The target was a bacterial cytosolic protein.

Target sequence: MCLAYQSGKDSVDDIVKGVENGDILLSNNIQKGNYGEMNMDVYFKSQGYERISLDRVTDLNAPTHQGIDGVYYNLDGHPPYIIGEAKYGSSRLAILADGTPQMSDKWIIDRLENAVGEGVANDIKMEMILNPDNVGSILVHVSSNGEIDITKLIDGIKQENEK

Starting minibinder sequence: MKIIATEIKKENGKWVAKFKSEDGSKSLTVYETEEGYIQVKDNSSGFFPLSKDVQDQAAEIFGDQDLDDLTESDFENYIIE

Predicted starting complex, target first:
């Protein structure tokens, strides 16, 4: 029974299951944030999507990074492109100094190249302009009790149409 | 520049965190809005406000915290550049 996480011992799938089963304890906010991103990756993979964003988190102790948490693609998906933000527990979306909400279209456009590279970024930006229904923004919120809540975002604004 | 938390508390059930640079010349407040978002206000005096980048990083980093379960180590030595 392992209460403390050790880097490099487990796959992402095993880490997510270990936290859910109580075999791995999240000891700080770095681990909580990384777990949220890992859980989001596992979730979208289970939905048939492939992660196309760079800098995948594979270690609960990975240094904090900023920008887009995940970008996912499925040719047959509806939508085919998903921009995902992972939150854990009582964490919140931010509003930038100029009033730009995190996960708004502007926020995403400014960060896409760093997330997916120039070519894929240009493809997604073009879809956002020409076929906006092909790019979805999703907030994946992992509760402290392990439950996952999926919220659609439009221009960074939570949509409360799921019942 | 290194910005250090000087005060973290709840006011009327909403989070407020105050940060200062080590030399005291720069300061900012990161707070939870009524709508539940995390926002930043630059409180630096004089002609040299904090850059937009520093303010944005502060808001996003604080927003990523599990705020109801904060520890002192969660804010220790965050480097905002």
């Amino acid at each position: 029974m392992c209460l403390a996480y050790q880097s490099g011992k487990d796959s992402v799938d095993d880490i997510v299951k270990g936290v859910e089963n109580g075999d791995i304890l999240l000891s700080n906010n770095i681990q909580k944030g990384n777990y949220g991103e890992m859980n989001m990756d596992v979730y979208f993979k289970s939905q048939g999507y492939e992660r196309i964003s760079l800098d995948r988190v594979t270690d609960l102790n990975a240094p904090t990074h900023q920008g887009i948490d995940g970008v996912y693609y499925n040719l047959d998906g509806h939508p085919p492109y998903i921009i995902g933000e992972a939150k854990y527990g009582s964490s919140r979306l931010a509003i930038l100094a100029d009033g730009t909400p995190q996960m708004s279209d502007k926020w995403i456009i400014d960060r896409l190249e760093n997330a997916v590279g120039e070519g894929v970024a240009n493809d997604i930006k073009m879809e956002m302009i020409l076929n906006p229904d092909n790019v979805g923004s999703i907030l994946v919120h992992v509760s402290s009790n392990g439950e996952i809540d999926i919220t659609k975002l439009i221009d960074g604004i939570k949509q409360e149409n799921e019942k | 520049m290194k910005i250090i938390a000087t005060e973290i508390k709840k006011e009327n059930g909403k989070w407020v965190a105050k940060f200062k640079s080590e030399d005291g010349s720069k300061s900012l407040t990161v707070y939870e809005t009524e709508e539940g978002y995390i926002q930043v206000k630059d409180n630096s005096s004089g002609f040299f406000p904090l850059s937009k980048d520093v303010q944005d990083q502060a808001a996003e980093i604080f927003g990523d915290q599990d705020l109801d379960d904060l520890t002192e180590s969660d804010f220790e030595n965050y480097i905002i550049e």

All structures and binding effects described here were computed, and none was measured.

The first candidate carried Q39M and L67F. Binder Q39, on strand 4, lay against target I95, while the loop residue L67 hydrogen-bonded through its backbone to target S90. The predicted call was reduced binding, and the starting design remained the incumbent. M39 still met I95, and F67 added contact with target S90 and R92, so the contacts did not explain the decline.

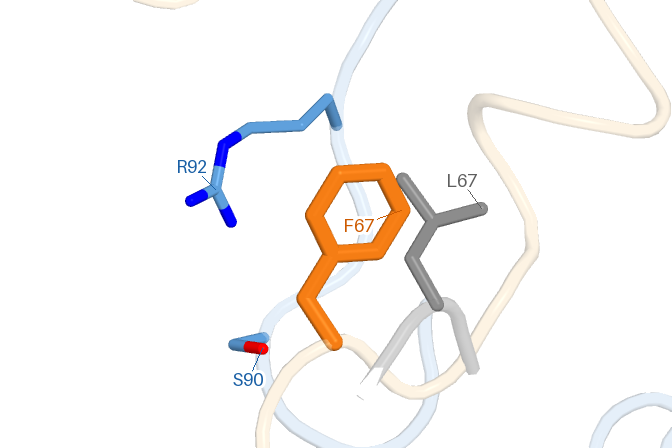
L67F beside target S90 and R92, with the old side chain gray, the new one orange and target residues blue. Only one of the repeated predictions is pictured each time, with dashes for its possible hydrogen bonds; some don't hold up in repeat predictions, and the text doesn't count them.

E32D and K52R each preserved a charge. Binder E32, on strand 3, formed a salt bridge with target R92, and K52, on helix 1, formed one with target D98. Weaker binding was computed for the pair. Both bridges survived, and R52 also reached target A97. Altered side-chain reach may have made the pairings less comfortable.

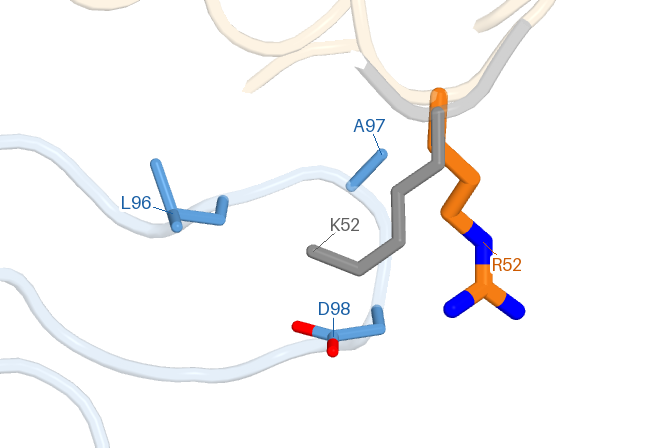
K52R with target L96, A97 and D98.

Next came E60L and I61V in helix 1, with Q65M in the following loop. E60 touched target L96 and hydrogen-bonded to target W107, I61 grazed target Q66, and Q65 rested on target N29. Predicted recognition improved, and this variant became the incumbent. L60 left W107 and settled against target A94, L96 and Q102, while V61 had no lasting contact and M65 stayed on N29. Leucine plausibly suited this largely nonpolar patch better than a carboxylate, which is costly to strip of water, though no edit was isolated.

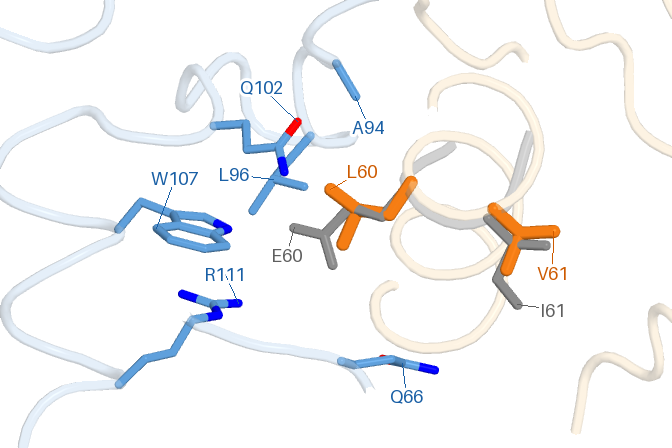
E60L and I61V with target Q66, A94, L96, Q102, W107 and R111.

E32Q, Q57Y and S73T altered the salt-bridge partner of target R92, a helix residue skimming target Q66, and a loop residue skimming target N28. The prediction was reduced binding. Y57 lay against Q66, but T73 drifted out of contact, Q32 scarcely reached R92, and the bridge from binder K52 to target D98 opened. Losing the charge opposite R92 probably contributed.

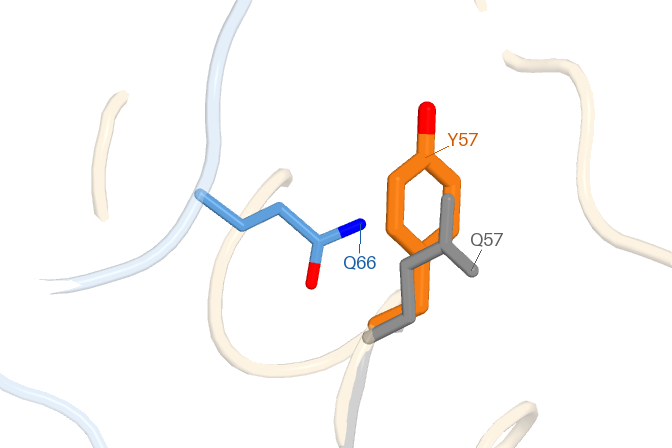
Q57Y with target Q66.

L60E restored the original glutamate at the target L96 patch, alongside the loop edits D66S and D74L. Binder D66 had paired with target K32, lain against Y88 and hydrogen-bonded to N29 and S90, while D74 also bonded to N29. Computed binding was far weaker. E60 regained target W107 and formed a salt bridge with R111, but S66 only brushed its neighbors and L74 lost contact. Since the starting design had tolerated E60, the dismantled polar network was the likelier main cause.

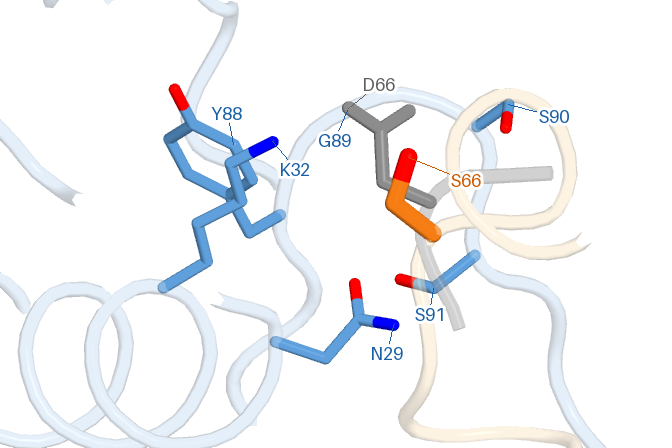
D66S with target N29, K32, Y88, G89, S90 and S91.

Another candidate combined I38E, L60M and D74W. Binder I38, on strand 4, lay against target R92 and paired its backbone with L93 and I95; L60 occupied the L96 patch, and D74 bonded to target N29. Modelled recognition was much poorer than in the incumbent. E38 kept the backbone pairing and gained a salt bridge to R92, M60 traded target A94 for W107, and W74 hardly met N29. The new bridge may not have repaid the loss of a nonpolar, β-branched residue well suited to a strand.

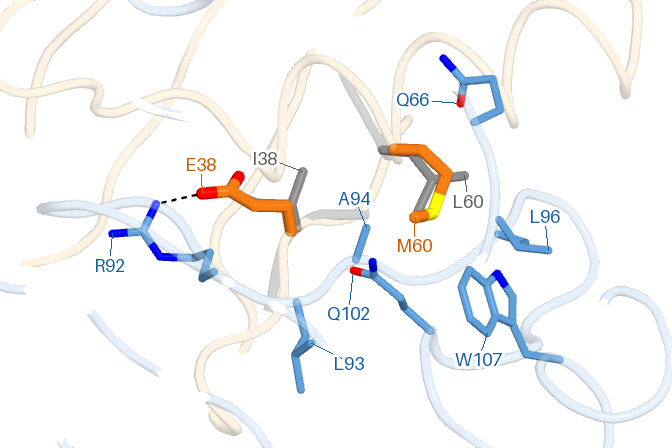
I38E and L60M with target Q66, R92, L93, A94, L96, Q102 and W107.

W15F and T33N changed residues on strands 2 and 3 that had no persistent contact with the target. The predicted call was enhanced binding, and both edits were carried forward. F15 remained out of contact and N33 merely grazed target I95. The contacts offered no clear reason, although an adjustment within the binder's sheet was conceivable.

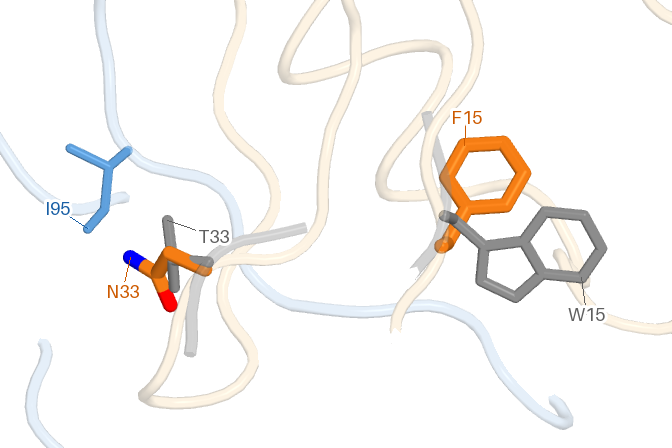
T33N and W15F with target I95.

A59I and D64N both fell in helix 1. A59 lightly touched target A94 and I95, while D64 formed a salt bridge with target K87 near the like-charged E85. Much weaker binding was computed. I59 pressed against the target from A94 to A97, N64 held K87 by a hydrogen bond only, and binder L60 lost target Q102. The larger residue may have wedged the helix away, and neutralizing D64 may have sacrificed more attraction than it relieved repulsion.

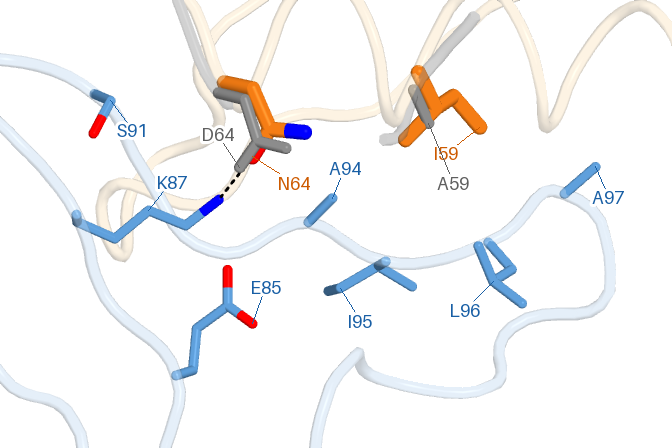
D64N and A59I with target E85, K87, S91, A94, I95, L96 and A97.

Y37F, Q39I and D66N followed. Binder Y37, on strand 4, covered target L93 and I95 and hydrogen-bonded to the backbone of G156 and K158. Q39 touched target I95, and D66 centered the loop network. Recognition was predicted to be far poorer. Packing on I95 persisted, but F37 lacked the hydroxyl for those backbone bonds, and N66 lost target K32 despite keeping its bonds to N29 and S90. The result suggested that the hydroxyl, the charge or both mattered beyond shape.

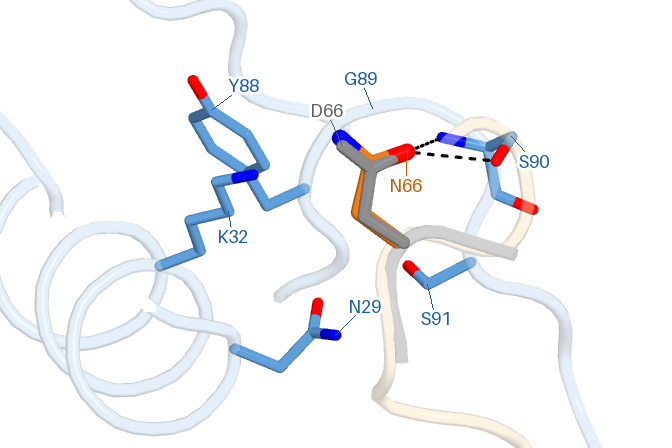
D66N with target N29, K32, Y88, G89, S90 and S91.

Q39Y, L60M and D74L replaced residues touching target I95, the L96 and Q102 patch, and N29, respectively. The prediction was reduced binding. Y39 made only glancing contact with I95, M60 extended to target W107, and L74 left N29. Poorer packing or the lost hydrogen bond could have been responsible, and reaching W107 again brought no evident rescue.

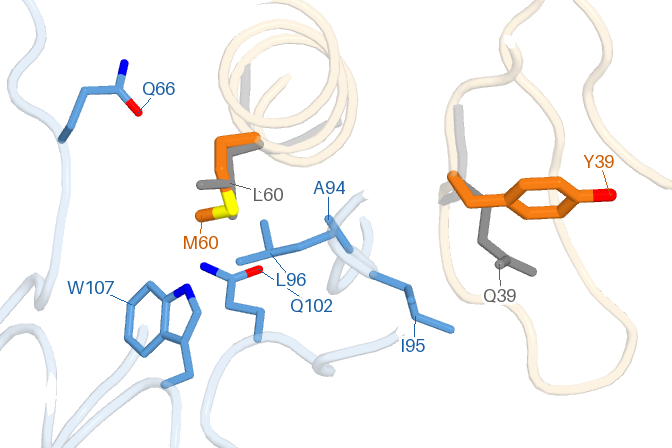
L60M and Q39Y with target Q66, A94, I95, L96, Q102 and W107.

N33V and D74N changed a residue grazing target I95 and the aspartate bonded to target N29. Weaker binding was computed. V33 still grazed I95, whereas N74 no longer held the target, though backbone bonds appeared elsewhere, to target L93 and K87. Aspartate may have been the better acceptor for N29, but N33V also removed part of an earlier favorable pair.

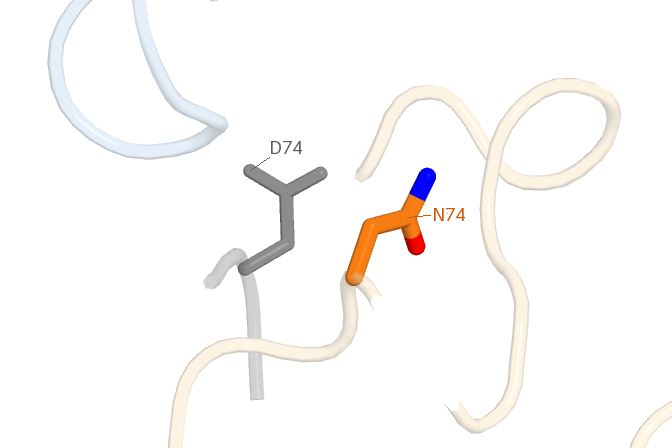
D74N, with the old binder laid onto the new pose and no target residue near enough to draw.

F62I, in helix 1, and E81N, at the binder's C-terminus, involved residues with no stable target contact. Predicted recognition improved, making this the new incumbent. Neither new residue engaged the target. Binder I38 gained target A94, while the K52 bridge to target D98 and the D74 hydrogen bond to target N29 disappeared. Repacking within the binder may have helped, and neither lost interaction appeared essential.

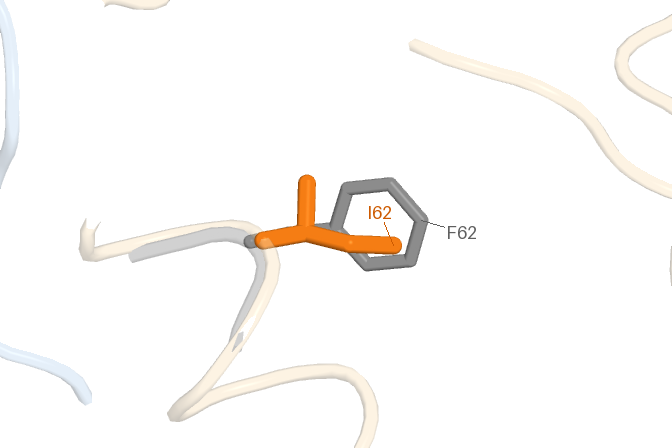
F62I, with no target residue near enough to draw.

Q55W, G63Y and D66I were introduced together. Binder Q55, in helix 1, rested on target A97, G63 paired its backbone with target R92, and D66 held target K32 and S90. The predicted call was greatly reduced binding. No reliable bound arrangement emerged, so new contacts could not be assigned. Crowding at the former glycine and removal of the aspartate were both plausible causes.

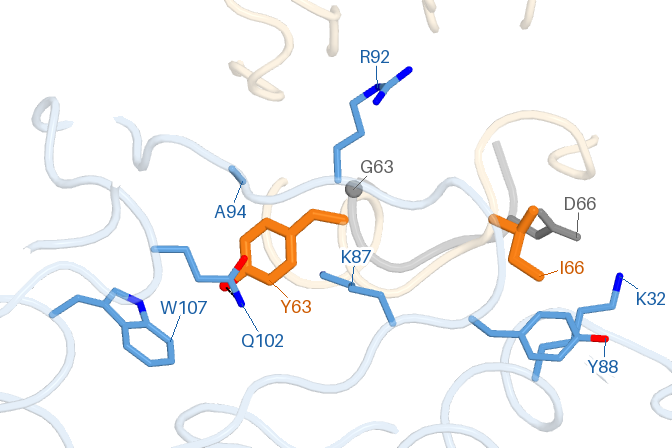
D66I and G63Y with target K32, K87, Y88, R92, A94, Q102 and W107.

I38W and Q39M edited strand 4, where I38 met target R92 and A94 and Q39 met target I95. Computed binding was far weaker. These contacts and the backbone pairing persisted, but binder L67 and D68 loosened their hold on target S90, despite added bonds elsewhere to target S91 and N29. The bulky indole may have displaced that loop, although Q39M had also appeared in an earlier unfavorable candidate.

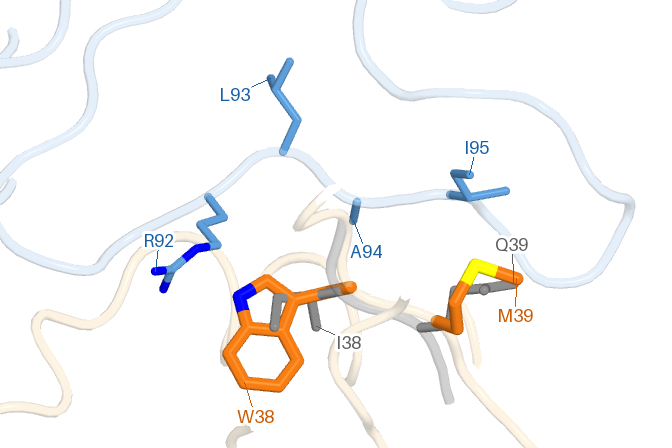
I38W and Q39M with target R92, L93, A94 and I95.

A59F and V61E changed helix residues that only skimmed the target, the former at A94 and I95 and the latter at Q66. Modelled recognition was much poorer than in the incumbent. F59 lay against target L96, and E61 found no partner. Together with A59I, this suggested little room at position 59, though neither enlargement was tried alone.

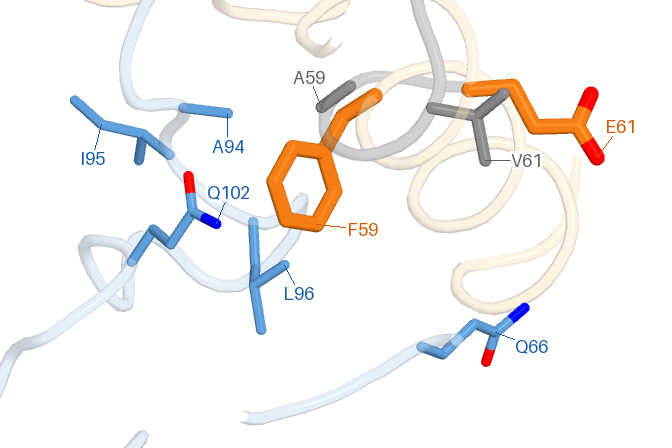
A59F and V61E with target Q66, A94, I95, L96 and Q102.

L50T and E72V affected loop residues without sustained target contact. The prediction was essentially unchanged binding, and the incumbent stayed. Neither replacement engaged the target, which probably explained the tolerance.

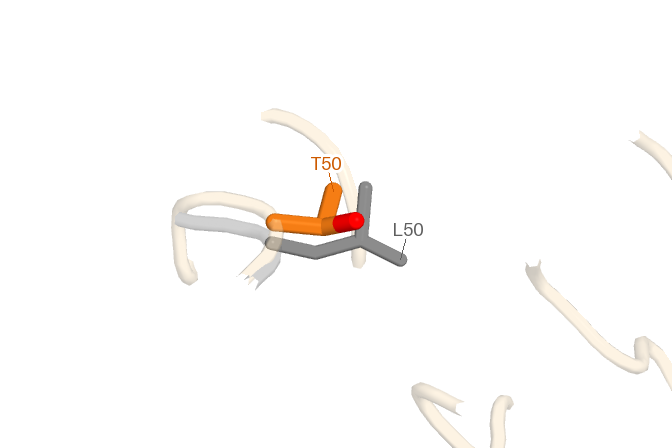
L50T, with no target residue near enough to draw.

S45P and F47P placed prolines at loop positions that likewise lacked steady contact. Computed binding was about the same, and the edits were not kept. Both prolines stayed off the interface. The bridge from binder K52 to target D98 returned without net benefit, again suggesting a minor role.

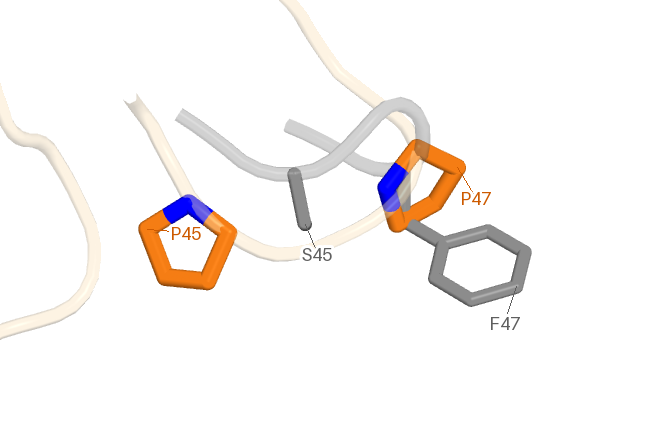
S45P and F47P, with no target residue near enough to draw.

The best design overall carried W15F, T33N, E60L, I61V, F62I, Q65M and E81N. It was predicted to bind far better than the start, with a confidently modelled interface.

Final sequence: MKIIATEIKKENGKFVAKFKSEDGSKSLTVYENEEGYIQVKDNSSGFFPLSKDVQDQAALVIGDMDLDDLTESDFENYIIN

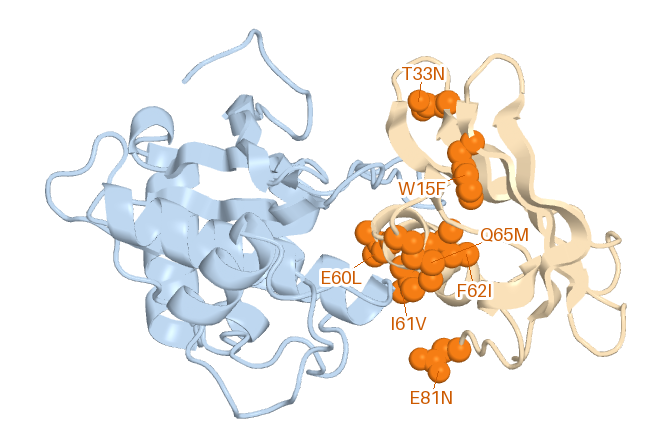
The final complex, with the target pale blue, the binder pale orange and side chains that differ from the start as orange spheres.

The predictions favored a binder that gripped the target's loop from S90 to A97 with a strand, a helix and an acidic loop, although the combined edits left each individual preference an inference. On the strand, they favored I38 pairing its backbone with target L93 and I95, flanked by Y37, with its hydroxyl, and Q39. In the helix, they favored leucine at 60 against target L96 and Q102, and small residues at 59 and 63, with Q55 and D56 meeting target A97.

Around this core, the favored designs kept acids opposite the target's basic residues: E32 for R92, D64 for K87, and D66 and D69 for K32. Binder D66 also bonded to target S90, as did the backbones of L67 and D68, while M65 lay against target N29. D74 was best retained, though its contact did not persist.

The predictions argued against neutralizing these acids, enlarging positions 59 or 63, and placing charge or bulk at 38. Added contact was no guarantee of tighter predicted binding, and some gains came from residues with little or no contact with the target.